Student: The target is a bacterial cytotoxin, or possibly one domain of it: MRVARDPQFIREFTALPKTMQERATQKLALFLENPRHPSLRVKKMEGRGNVWEARITRDYRFTFEIIGDLCKLRRIGTHDILKRP
The starting design is a 93-residue minibinder: MSPIEILKEFLTELKKAVKNKSSEEELLALLKKYMNKLIYQFLTTEEPPSKSEKKEIRKLASEIVEVGKLAGSKIKAAATKLMSDYLAMVVYQ

The predicted pose of the binder on its target:
Amino acid sequence: MRVARDPQFIREFTALPKTMQERATQKLALFLENPRHPSLRVKKMEGRGNVWEARITRDYRFTFEIIGDLCKLRRIGTHDILKRP
Amino acid sequence: MSPIEILKEFLTELKKAVKNKSSEEELLALLKKYMNKLIYQFLTTEEPPSKSEKKEIRKLASEIVEVGKLAGSKIKAAATKLMSDYLAMVVYQ
């Protein structure tokens, strides 16, 4: 799986608390190993075509697009990002 | 740290662990440690690697897999998957 990052994702990741950066890193490692892992709770966003969400913690999410074999990382942050995923 | 510096450290530490006959559990933990370092570096950097950096990354990845083979089939498989996933993330754009 190829991975790209939107500039917004880069800024949002850097702004996370460092402990959350570590959790997000571990969740992305898990996603690459097994994107169907139950703890990730991956689901497709309704009405957004190929946009998906994954769970980092109870309060933190990241969103991505799937385009063929490319995963484009879009947003990361609290569940508020789901208003504009 | 650059991705090349991380991969060189990984290669060095893996060679030491294999030479010292580290357990399978210790070797798998080492692979996980360096996967996390590589992903963190990817997530915090804005610039993709250059062509020459990609070439060096592929070379180091191949060397890491070759060292993993010396530790047996489970470590070989884990190192191969780790490096394949990493190369797909940073080289095959």
Where do they meet?

Tutor: The binder's second helix lies against the target's helical residues Phe9, Phe13, Gln21, Thr25, Leu28 and Ala29, and reaches a strand carrying Val3 and Arg5. Its fourth helix meets target Val3 and Glu33. All structures and effects of edits here are computed predictions, not measurements.

Student: With the start as the reference, what do M35R, Y40F, F42Y and T44S do?

Tutor: No real change is expected, so the reference stays. Binder Arg35 gains a salt bridge with target Glu33, and Tyr42 a hydrogen bond to the target's Val3 backbone. But Phe40 cannot hydrogen-bond to target Gln21, and Ser44 only grazes target Phe13. Gains and losses may cancel.

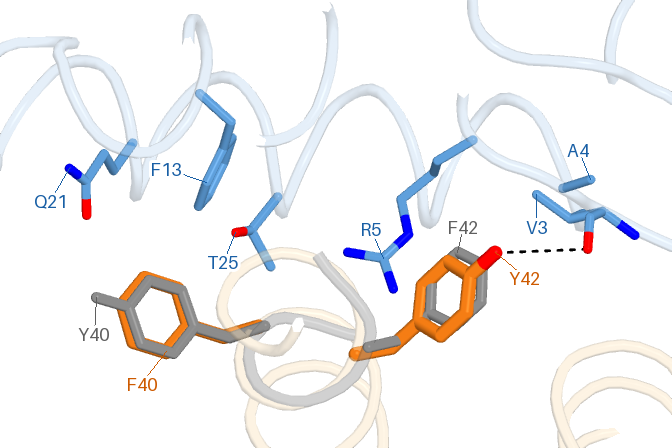
F42Y and Y40F near target Val3, Arg5, Phe13 and Gln21, with old side chains gray, new ones orange and target residues blue. Only one of the repeated predictions is pictured each time, with dashes for its possible hydrogen bonds; the text goes by what most predictions agree on, which may be fewer bonds.

Student: What about F42L with D85S?

Tutor: This candidate is expected to be a weaker binder. Binder Leu42 keeps the backbone hydrogen bond to target Arg5 but loses the ring's packing against Val3 and Arg5. Ser85 gives up only a faint touch on target Leu32, so the missing ring is the likelier cause.

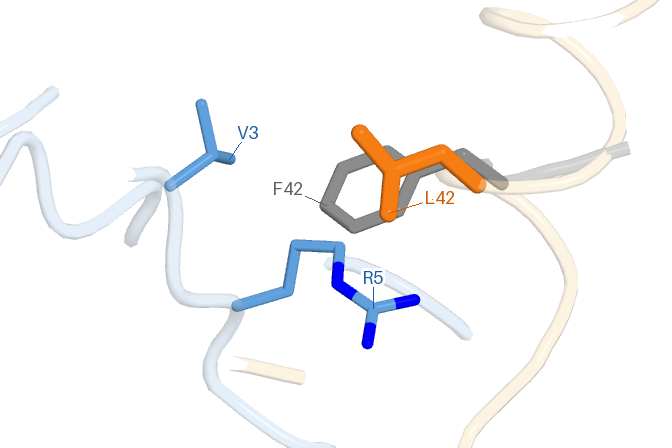
F42L beside target Val3 and Arg5.

Student: And Y40L with M89L?

Tutor: The pair is expected to hurt. Binder Leu40 still meets target Phe13, but without an aromatic ring or the bond to Gln21. Leu89, in the fourth helix, keeps target Val3 and adds Leu32, which apparently does not compensate.

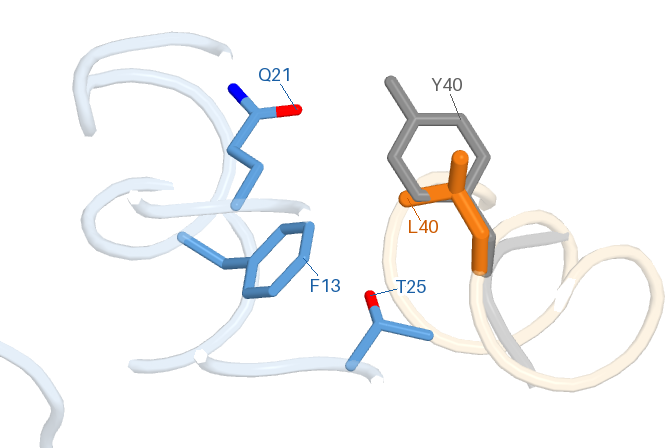
Y40L near target Phe13, Gln21 and Thr25.

Student: How do I39H and Y40H fare?

Tutor: They are expected to hurt badly. Binder His40 preserves the contacts with target Phe13 and Gln21. His39, however, keeps only Ala29 of the target patch that isoleucine covers, losing Thr25 and Leu28. A polar ring may fit poorly there, though either edit could contribute.

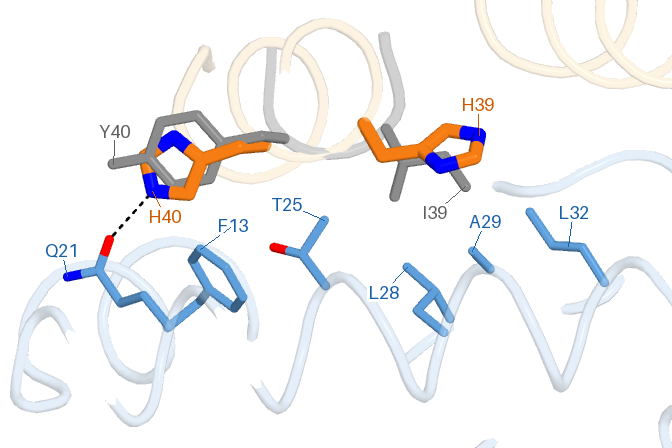
Y40H and I39H near target Phe13, Gln21, Thr25, Leu28 and Ala29.

Student: What happens with L43K and E46Q?

Tutor: A much weaker binder is expected, with no reliable placement on the target. In the reference, binder Leu43 nestles among target Phe9, Phe13, Thr25 and Leu28, while loop residue Glu46 rests on Ile10. Burying a charge in that largely hydrophobic pocket is probably costly.

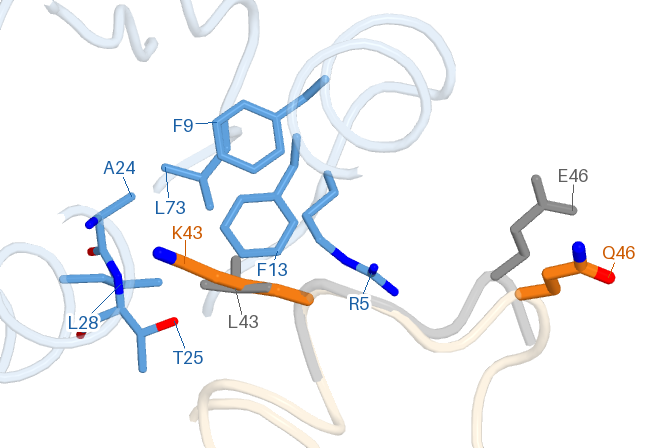
L43K and E46Q, laid onto the earlier design's pose, near target Arg5, Phe9, Phe13 and Leu28.

Student: And Y40F with E46S?

Tutor: Predicted binding is about the same, so neither is kept. Binder Phe40 retains target Phe13 and trades the Gln21 bond for packing on Thr25. Ser46 lets go of target Ile10. Both lost contacts look dispensable.

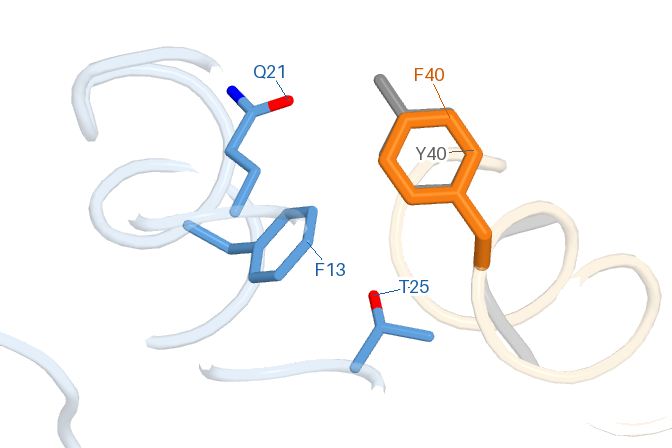
Y40F near target Phe13, Gln21 and Thr25.

Student: What of Y40R, F42L, L43A and K81Y?

Tutor: Together they are expected to hurt severely, and the binder's position becomes uncertain. They remove the binder's rings from target Phe13 and Val3, shrink its pocket-filling leucine, and replace the lysine beside target Glu33. The blame cannot be divided.

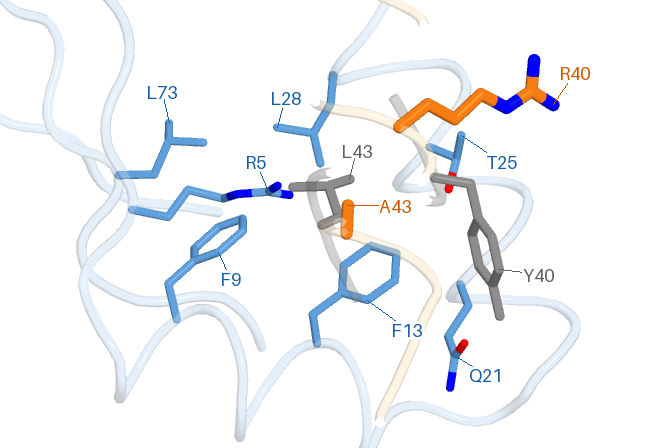
L43A and Y40R near target Phe9, Phe13, Gln21 and Leu28.

Student: How about M35R, F42Y, P48D and D85T?

Tutor: This candidate is expected to be a stronger binder and becomes the reference. Binder Arg35 and Tyr42 again bond to target Glu33 and the Val3 backbone. In the loop, Asp48 forms a salt bridge with target Arg5 where proline has no lasting contact, and Thr85 settles against target Leu32. Complementary charges plausibly help, but no edit is isolated.

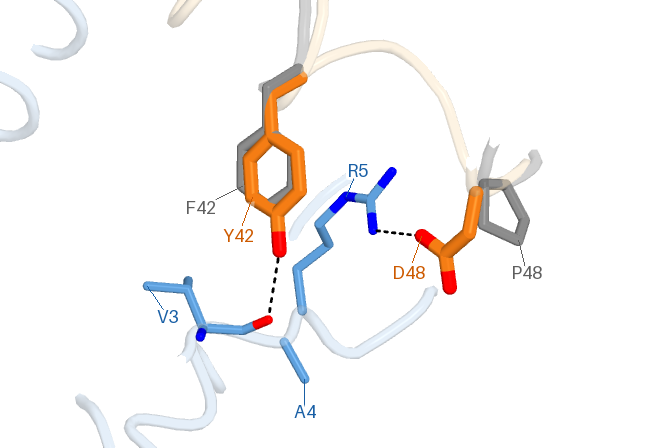
F42Y and P48D beside target Val3, Ala4 and Arg5.

Student: From there, what do I39T, T44S and K81L do?

Tutor: They are expected to help, and all carry forward. Binder Thr39, branched like isoleucine, keeps target Thr25 and Ala29 and reaches Leu28. Ser44 keeps target Phe13 but loses Thr14. Leu81 lies against target Glu33 as lysine does, and Thr85 now joins it. These small shifts do not clearly explain the gain.

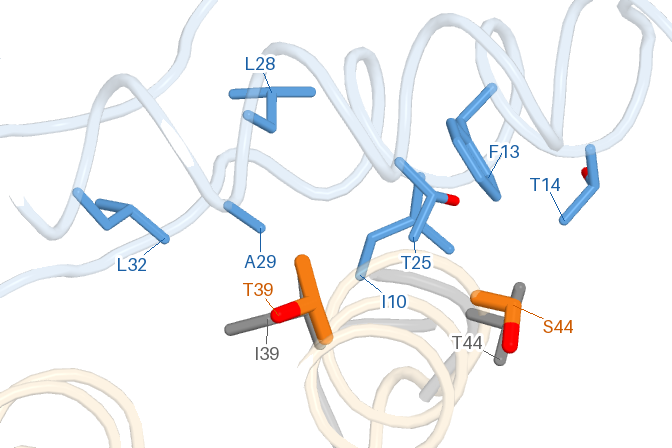
I39T and T44S near target Phe13, Thr14, Thr25, Leu28 and Ala29.

Student: And L82S with A88G?

Tutor: A stronger binder is expected, making this the reference. Binder Leu82 only brushes target Glu33, whereas serine hydrogen-bonds to it, a natural match for a carboxylate. Gly88 keeps alanine's backbone bond to target Val3, and binder Tyr92 regains contact with target Arg2. Either edit could be responsible.

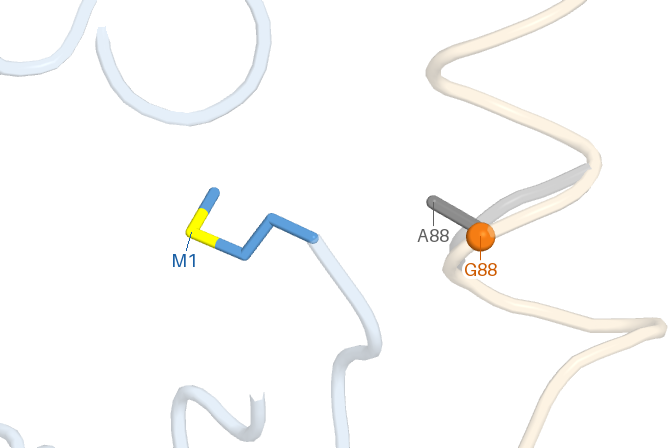
A88G near target Met1.

Student: What follows from R35K, E47K and Y92L?

Tutor: They are expected neither to help nor to hurt, and are dropped. Binder Lys35 maintains the salt bridge with target Glu33, Leu92 still rests on target Arg2, and Lys47 loses only a glancing contact with target Arg5. Either positive side chain seems to serve at 35.

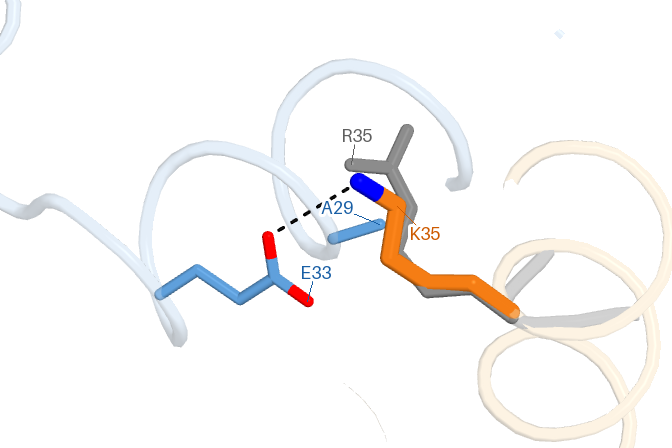
R35K beside target Ala29 and Glu33.

Student: What about S2T, T39V, D48E and S73G?

Tutor: Little change is expected, and the reference holds. Binder positions 2 and 73 make no lasting target contact. Val39 covers target Thr25 and Ala29 like the similarly shaped threonine. Glu48 loses the salt bridge with target Arg5, so that bridge may not be essential.

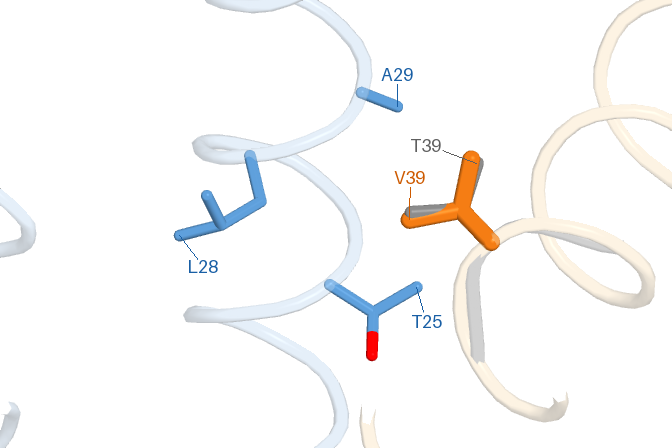
T39V near target Thr25, Leu28 and Ala29.

Student: And L43K, E46K and L81N?

Tutor: Expect a far weaker binder, with no dependable pose. Binder Leu43, which lies against target Phe9, Phe13 and Leu28, again becomes charged. That is the likeliest cause, though the residues facing target Ile10 and Glu33 change too.

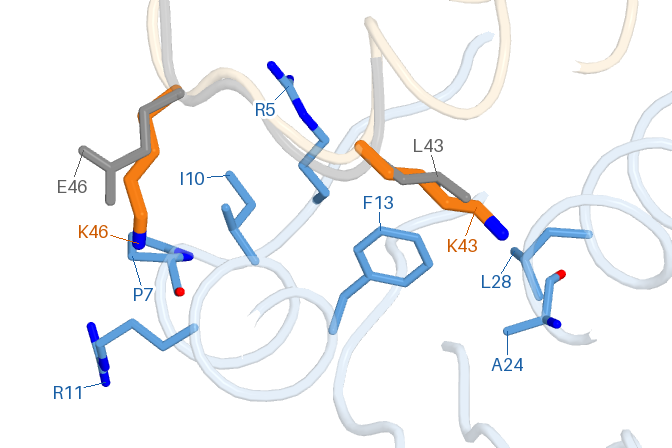
L43K and E46K, laid onto the earlier design's pose, near target Arg5, Ile10, Phe13 and Leu28.

Student: What if the edits are L43E, E46K and L81V?

Tutor: These too are expected to hurt greatly, leaving the placement unresolved. The target's pocket seems to reject either charge, although both candidates also share binder Lys46.

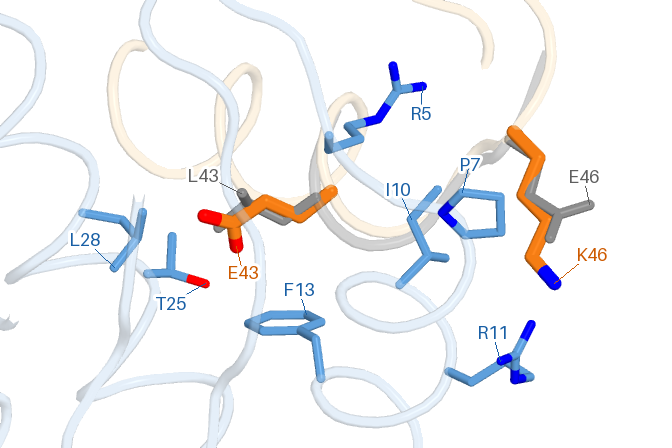
L43E and E46K, laid onto the earlier design's pose, near target Arg5, Ile10, Phe13 and Leu28.

Student: How does Y42R with S82E do?

Tutor: It is expected to be a weaker binder. Binder Arg42 loses tyrosine's packing and hydrogen bond at target Val3 and puts a positive charge beside Arg5. Glu82 replaces the bond to target Glu33 with a neighbouring negative charge. Both may repel.

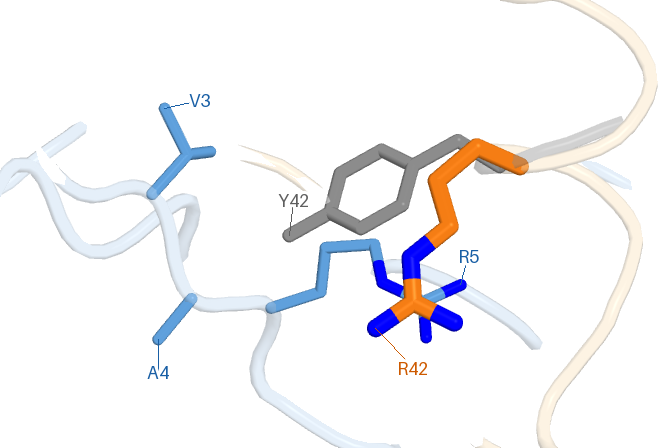
Y42R beside target Val3, Ala4 and Arg5.

Student: And L43M, S44D and L81I?

Tutor: Binding is expected to stay much the same, so the reference remains. Flexible, hydrophobic Met43 fills the target's pocket and also reaches Leu73. Binder Asp44 only skims target Phe13, and Ile81 keeps Glu33. Elsewhere, the binder's Tyr42 bond to Val3 and Asp48 bridge to Arg5 disappear, perhaps offsetting any gain.

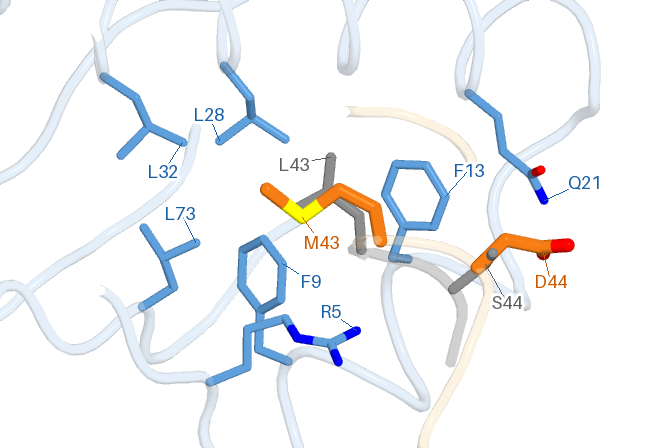
L43M and S44D near target Arg5, Phe9, Phe13, Leu28 and Leu73.

Student: Which design is best overall?

Tutor: The one carrying M35R, I39T, F42Y, T44S, P48D, K81L, L82S, D85T and A88G. It has a confidently predicted interface and is expected to be a much stronger binder than the start.
Its sequence is: MSPIEILKEFLTELKKAVKNKSSEEELLALLKKYRNKLTYQYLSTEEDPSKSEKKEIRKLASEIVEVGKLAGSKIKAAATLSMSTYLGMVVYQ

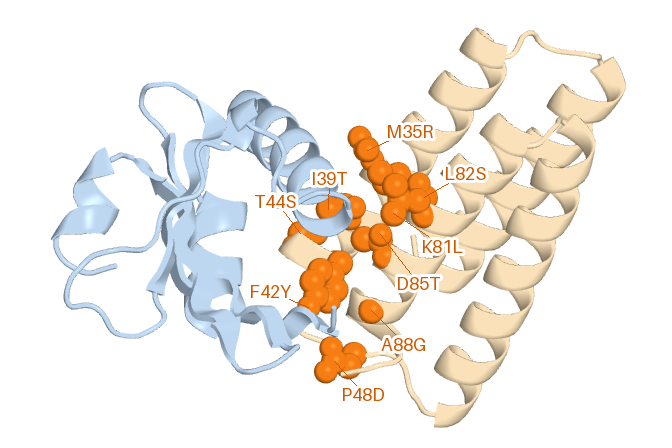
The final complex, with the target pale blue, the binder pale orange and side chains that differ from the start as orange spheres.

Student: So what does this target want from a binder?

Tutor: The predictions favor leucine or methionine at binder position 43, in the pocket of target Phe9, Phe13 and Leu28. Beside it, they favor tyrosine or phenylalanine at 40, against target Phe13, and at 42, against Val3 and Arg5, with a compact branched residue at 39 over Thr25 and Ala29.

Around that core, the favored designs meet target Glu33 with a positive residue at 35 and serine at 82, and Leu32 with threonine at 85. They meet target Arg5 with the backbones of 42 and 45 and an apparently optional aspartate at 48. These side-chain preferences come from combined edits, so individual credit is uncertain. The predictions argue against charge or alanine at 43, histidines at 39 and 40 together, losing either aromatic ring, and like charges beside target Arg5 or Glu33.